# Side-chain swaps in a minibinder against a Lactococcus phage protein

Target, a Lactococcus phage protein (possibly one domain of it): MTPKQKLLNDIKEGMTNGSVTLSVDIVIPDMPRKETVINHRDNFLVKHDYYEKAYDDSLRLLTNSEIRIASYRIGTNYVEVPE

Starting minibinder: QRVRFSQSGGSGEESAENVAKFLKYNLPGLFSFVLEKKKEGVSPEEILEKVIEKAEIIVEEAKEDPDIQKLLEALKKNRGMASELVKLVEELKQ

Modelled complex:
Amino acid sequence: MTPKQKLLNDIKEGMTNGSVTLSVDIVIPDMPRKETVINHRDNFLVKHDYYEKAYDDSLRLLTNSEIRIASYRIGTNYVEVPE
Amino acid sequence: QRVRFSQSGGSGEESAENVAKFLKYNLPGLFSFVLEKKKEGVSPEEILEKVIEKAEIIVEEAKEDPDIQKLLEALKKNRGMASELVKLVEELKQ
Repeated sequence: MTPKQKLLNDIKEGMTNGSVTLSVDIVIPDMPRKETVINHRDNFLVKHDYYEKAYDDSLRLLTNSEIRIASYRIGTNYVEVPE
Repeated sequence: QRVRFSQSGGSGEESAENVAKFLKYNLPGLFSFVLEKKKEGVSPEEILEKVIEKAEIIVEEAKEDPDIQKLLEALKKNRGMASELVKLVEELKQ
């Protein structure tokens, strides 16, 4: 299972198990630390469809591979994404 | 855990204070970036332009969050606040 497939599956599971937030840690070039984007469950479907369209199988942005999802948390499930 | 972005005043100093607080509590990556660039001796004006570049990336990742969009608008409209913003970020680090 690719990192992208796992993220998409985890978001789908979060929709059914009552998870409230999806926290995504993003590496952005020339920043001293990752930036966190917090998504409320009302937006899980929109974010699922966004990640499916905008990111490659390794969770690097298609338009700029220096931008990547390094980790995420949904409910109590925390996942580190391989570089 | 998100602190709402408030844009109540019209003055540059109020805008800079609101931006600095928002960065500290909601966008710790950008907050740290400002501190690092100040330590490196980068001018406040250049720091602000780089912050705008990074904020545009973050807006794309968080399109549904109106507070981040308001932050980007505040940064672009208030480029004259660069020195005050950097000063306030440094004061807020502790």

All structures and binding effects here are computed predictions, not experimental measurements.

## Step 1: E61->Q

Q: Binder E61, in helix 3, touches target I26 and hydrogen-bonds to target Y50 and Y55, with a backbone hydrogen bond to K47. Would E61->Q improve on the starting design, our incumbent?

A: No, the predicted change is lateral, so the incumbent stays. Glutamine keeps those hydrogen bonds, suggesting that shape and polarity matter more here than charge.

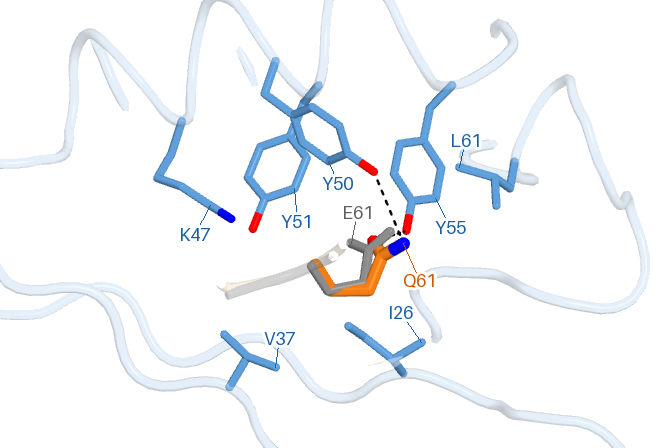
E61->Q, with the old side chain gray, the new one orange, and target residues including I26, K47, Y50 and Y55 blue. Dashes in these pictures mark polar contacts in a single prediction; the discussion ignores those that don't recur across predictions.

## Step 2: E61->W

Q: Binder E61 reaches target Y50 and Y55 with a slim polar side chain. Does E61->W push affinity up or down?

A: Far down, in the prediction. The variant finds no reliable placement on the target, perhaps because the bulky indole cannot fit where glutamate does.

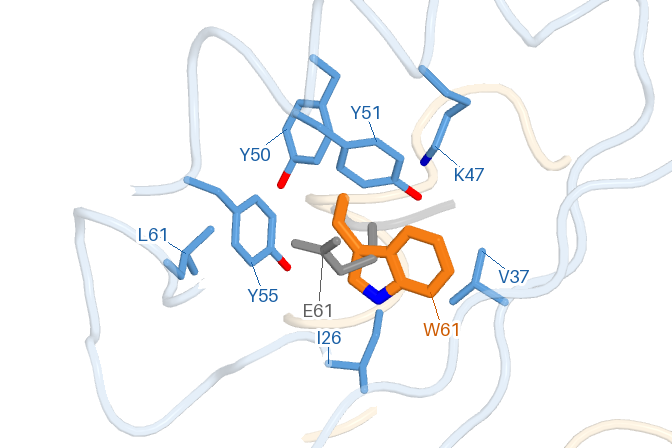
E61->W, overlaid on the earlier design's pose, near target I26, Y50 and Y55.

## Step 3: L27->F

Q: Binder L27, in a loop, rests against target E35. If we make L27->F, do we lose affinity?

A: No, predicted affinity is about the same, and the incumbent stays. Phenylalanine still meets target E35, though binder S32 loses contact with target R33. There seems to be room for a ring, but no benefit.

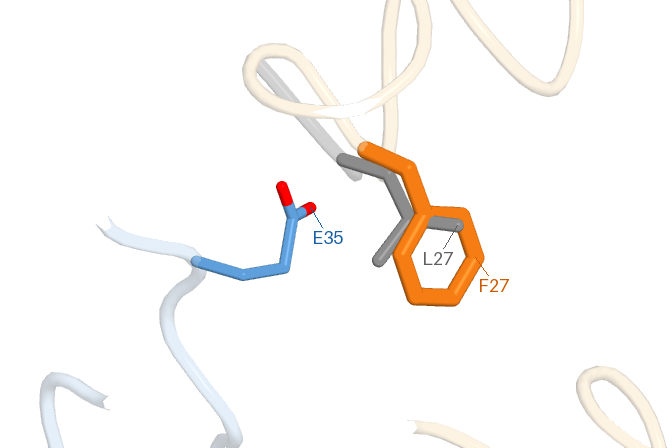
L27->F beside target E35.

## Step 4: K38->L

Q: Binder K38, in helix 2, has no lasting contact with the target. Would K38->L improve on the incumbent?

A: Yes, it is a predicted improvement, and this variant becomes the incumbent. Leucine makes no lasting contact either, so the interface does not explain the gain. It might stabilize the binder's own helix or core.

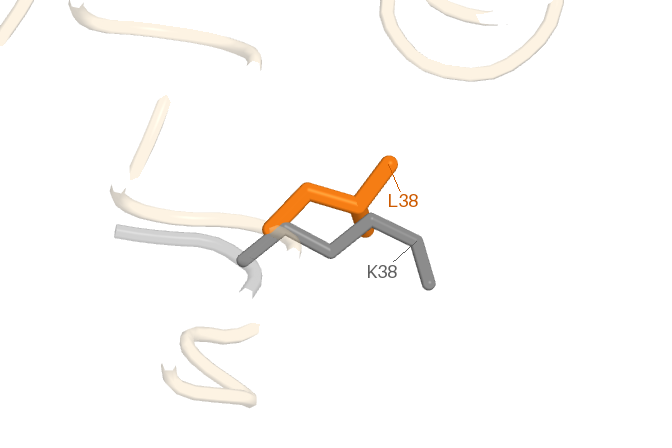
K38->L, with no target residue close enough to draw.

## Step 5: E36->D

Q: Binder E36, in helix 2, lies against target P32. Which way does E36->D move affinity?

A: Neither way, by the prediction, so the incumbent stays. Aspartate still touches target P32, as binder S32 now does too. A shorter acid apparently serves about as well.

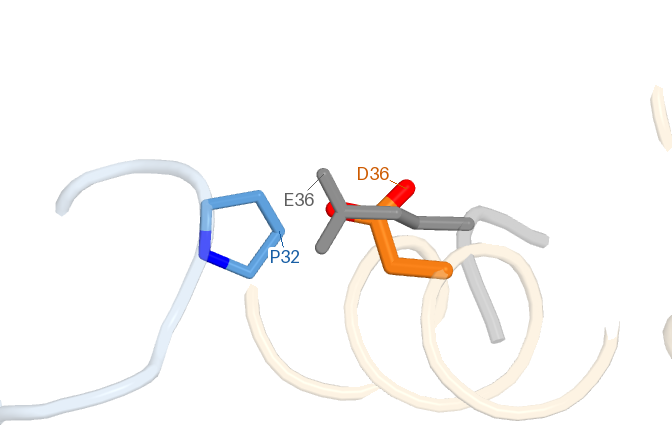
E36->D beside target P32.

## Step 6: L30->D

Q: Binder L30, in helix 2, contacts target M31 and makes a backbone hydrogen bond to target E35. Does L30->D cost affinity?

A: Yes, predicted affinity falls sharply, and no dependable binding arrangement emerges. Aspartate probably suits the greasy methionine poorly, and its charge may repel target E35.

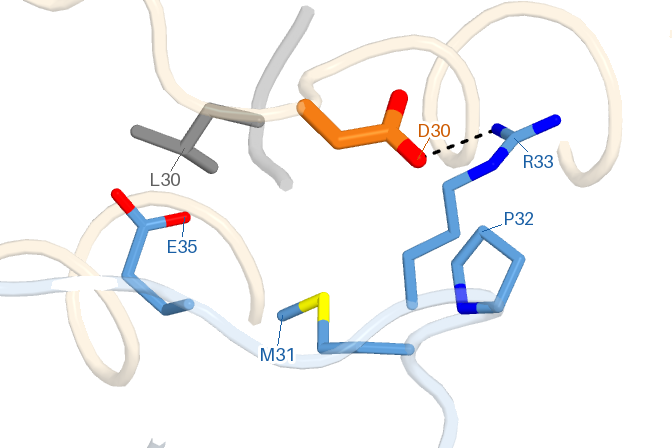
L30->D with target M31, P32, R33 and E35.

## Step 7: E61->I

Q: Binder E61 touches target I26 while hydrogen-bonding to target Y50 and Y55. Would E61->I give a better design?

A: No, it is a large predicted setback. Isoleucine meets target I26, I28 and I67 but loses the hydrogen bonds. Binder A62 gains a backbone hydrogen bond to target K47, and binder K63 touches target Y50, while binder E64 loses its contact with target N43 and its salt bridge with K47. Hydrophobic contact seemingly cannot replace the polar network.

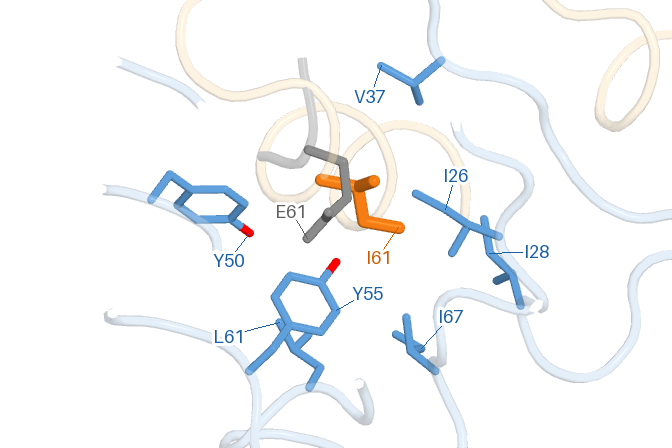
E61->I among target I26, I28, Y50, Y55 and I67.

## Step 8: K37->R

Q: Binder K37, in helix 2, forms a salt bridge with target D30. Does K37->R send affinity up or down?

A: Steeply down, as modelled. Arginine only grazes target D30. Binder S32 gains contact with target P32, but binder E64 loses its bridge to target K47. Charge alone appears insufficient, as arginine's longer, broader shape may not fit this pairing.

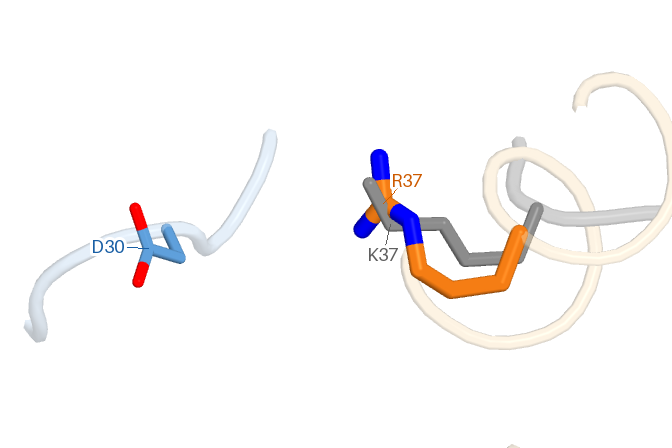
K37->R beside target D30.

## Step 9: L27->I

Q: Binder loop residue L27 leans on target E35. If we make L27->I, do we lose affinity?

A: Yes, computed affinity drops greatly, and the binder cannot be placed with confidence. Since leucine and phenylalanine are both tolerated, isoleucine's branching next to the backbone may distort the loop leading into helix 2.

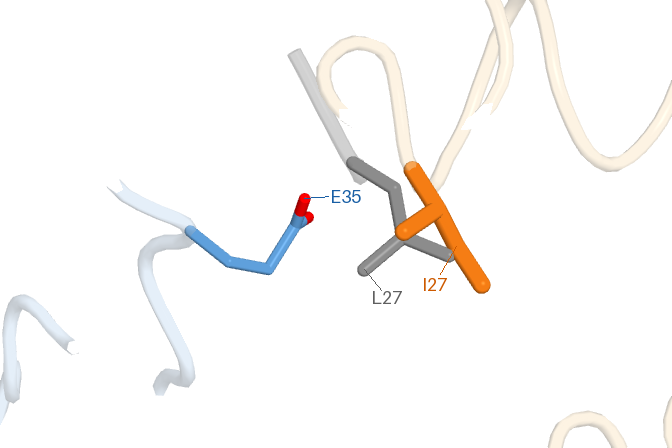
L27->I beside target E35.

## Step 10: E64->L

Q: Binder E64, in the loop after helix 3, touches target N43 and V46 and forms a salt bridge with K47. Would E64->L improve on the incumbent?

A: No, it is a predicted setback. Leucine touches the same target residues but cannot form the salt bridge, which likely accounts for the loss.

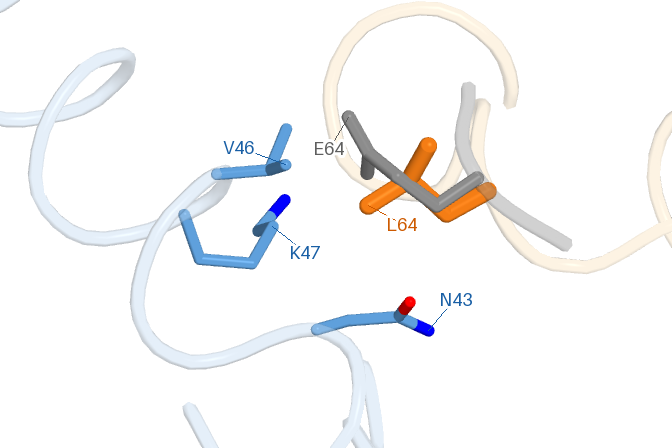
E64->L with target N43, V46 and K47.

## Step 11: E64->D

Q: Binder E64 lies along target N43 and V46 and pairs with K47. Does E64->D raise or lower affinity?

A: It lowers predicted affinity. Aspartate keeps the bridge to target K47 and the contact with N43, to which it adds a hydrogen bond, but no longer reaches V46. Together with step 10, this suggests that both length and charge matter.

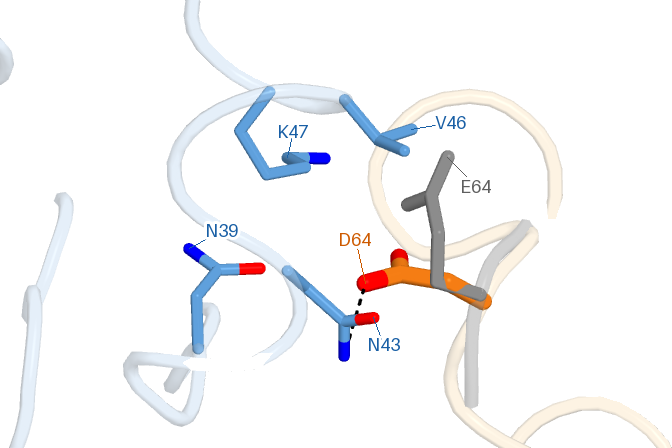
E64->D with target N39, N43, V46 and K47.

## Step 12: P28->I

Q: Binder P28, at the start of helix 2, sits against target R33. Do we give up affinity with P28->I?

A: Yes, a great deal in the prediction. Isoleucine still touches target R33 and adds a backbone hydrogen bond to target E35, but binder E64 loses its bridge to target K47. Proline's rigid ring may set the helix start in a way that positions distant contacts.

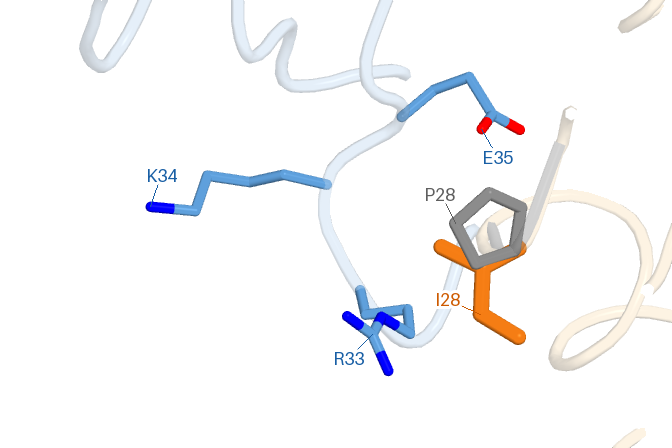
P28->I with target R33, K34 and E35.

## Step 13: E36->I

Q: Binder E36 meets P32 in a target loop. Would the E36->I variant make a better incumbent?

A: No, the computed setback is large. Isoleucine retains the contact and binder K54 now touches target D30, but binder E64's bridge to target K47 disappears. Since aspartate is tolerated, this position may need an acidic or polar side chain, though the local contacts do not show why.

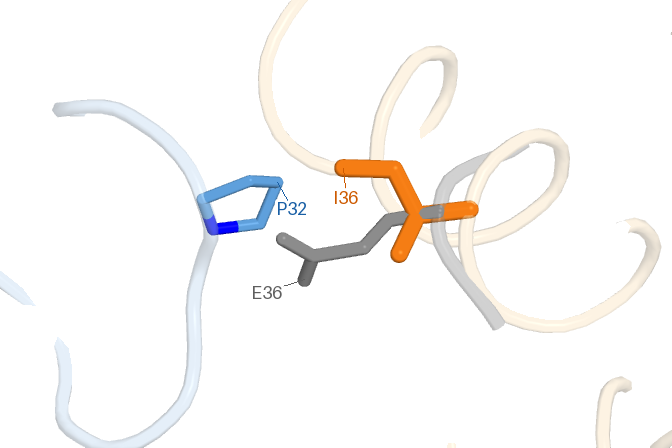
E36->I beside target P32.

## Step 14: E60->W

Q: Binder E60, in helix 3, only brushes target Y50. Does E60->W push affinity up or down?

A: Far down, by the prediction, with no trustworthy placement of the binder. So faint a contact hardly explains this. The indole might crowd the site where neighboring binder E61 meets target Y50.

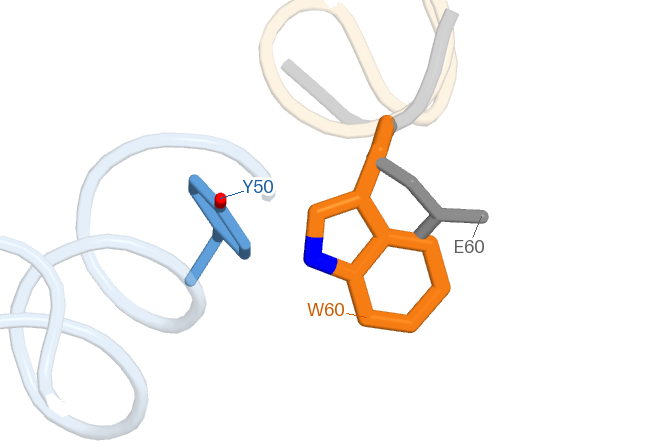
E60->W beside target Y50.

## Step 15: P28->M

Q: Binder P28 opens helix 2 and touches target R33. If we make P28->M, do we lose affinity?

A: Yes, predicted affinity falls, though less than with isoleucine. Methionine likewise keeps target R33 and adds the backbone hydrogen bond to target E35, while binder E64 loses its bridge to target K47. Both swaps remove proline's constraint, but an unbranched chain may be easier to accommodate.

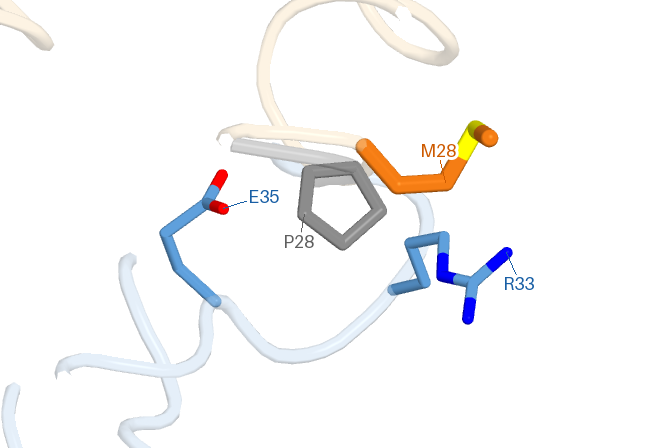
P28->M with target R33 and E35.

## Step 16: E61->W

Q: In the incumbent carrying K38->L, binder E61 still hydrogen-bonds to target Y50 and Y55. Would E61->W improve this design?

A: No, it is a large predicted setback, with no reliable placement, as in step 2. Tryptophan probably remains too bulky whichever residue occupies binder position 38.

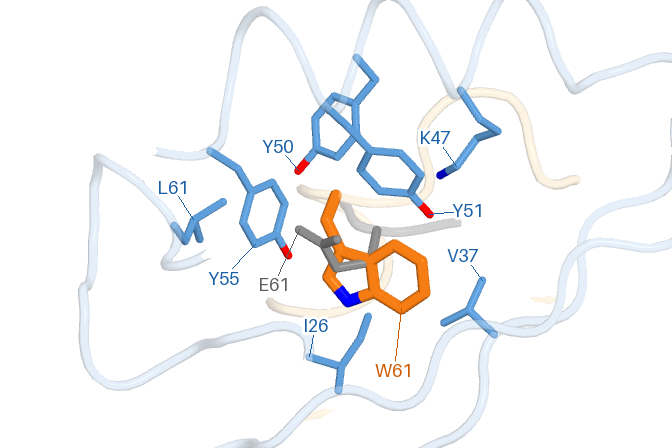
E61->W, overlaid on the earlier design's pose, near target I26, K47, Y50 and Y55.

## Step 17: S32->D

Q: Binder S32, in helix 2, rests against target R33. Does S32->D move affinity up or down?

A: Up, in the prediction, and this variant becomes the incumbent. Aspartate forms a salt bridge with target R33. The likely benefit is that a simple contact becomes a pairing of opposite charges, with little added bulk.

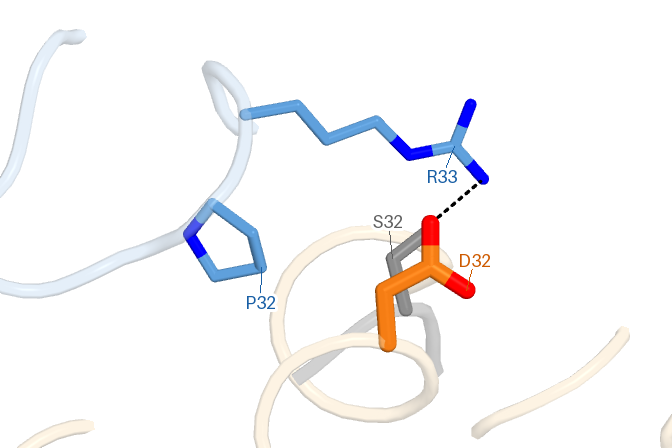
S32->D with target P32 and R33.

## The final design

The best design carries S32->D/K38->L. It is predicted to be far better than the start, and its interface is modelled with confidence.

Final sequence: QRVRFSQSGGSGEESAENVAKFLKYNLPGLFDFVLEKLKEGVSPEEILEKVIEKAEIIVEEAKEDPDIQKLLEALKKNRGMASELVKLVEELKQ

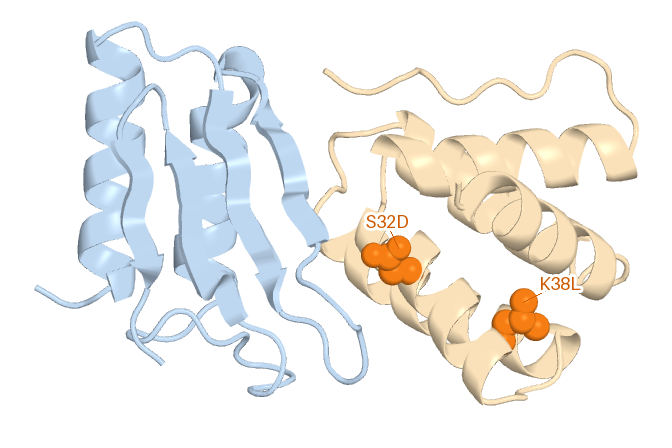
The whole final complex, with the target pale blue, the binder pale orange and the S32->D/K38->L side chains as orange spheres.

## What this target wants from a binder

Along target residues 30 to 35, the predictions favor matched charges beside nonpolar contacts. Binder D32 pairs with target R33, binder L30 and F33 meet target M31, and binder G29 and L30 make backbone hydrogen bonds to target E35. Leading into this stretch, the binder does best with leucine or phenylalanine at 27 and proline at 28. An acid at binder position 36, lysine at 37 and leucine at 38 are also favored, although none is among the final model's main contacts.

Further along the binder, the predictions favor glutamate or glutamine at 61 to hydrogen-bond with target Y50 and Y55, and glutamate at 64 to reach both target V46 and K47. Binder I57 and I58 cover target I28, and binder K54 hydrogen-bonds to the backbone of target P29. Like G29 and F33, these supporting binder residues are untested by swaps.

The predictions argue against tryptophan at binder positions 60 and 61, aspartate at 30, arginine at 37, methionine at 28, a shorter or uncharged side chain at 64, and isoleucine at 27, 28, 36 or 61. Several setbacks coincide with losing the bridge from binder E64 to target K47, even when the swap is far away in sequence, so a new local contact should be weighed against the whole interface.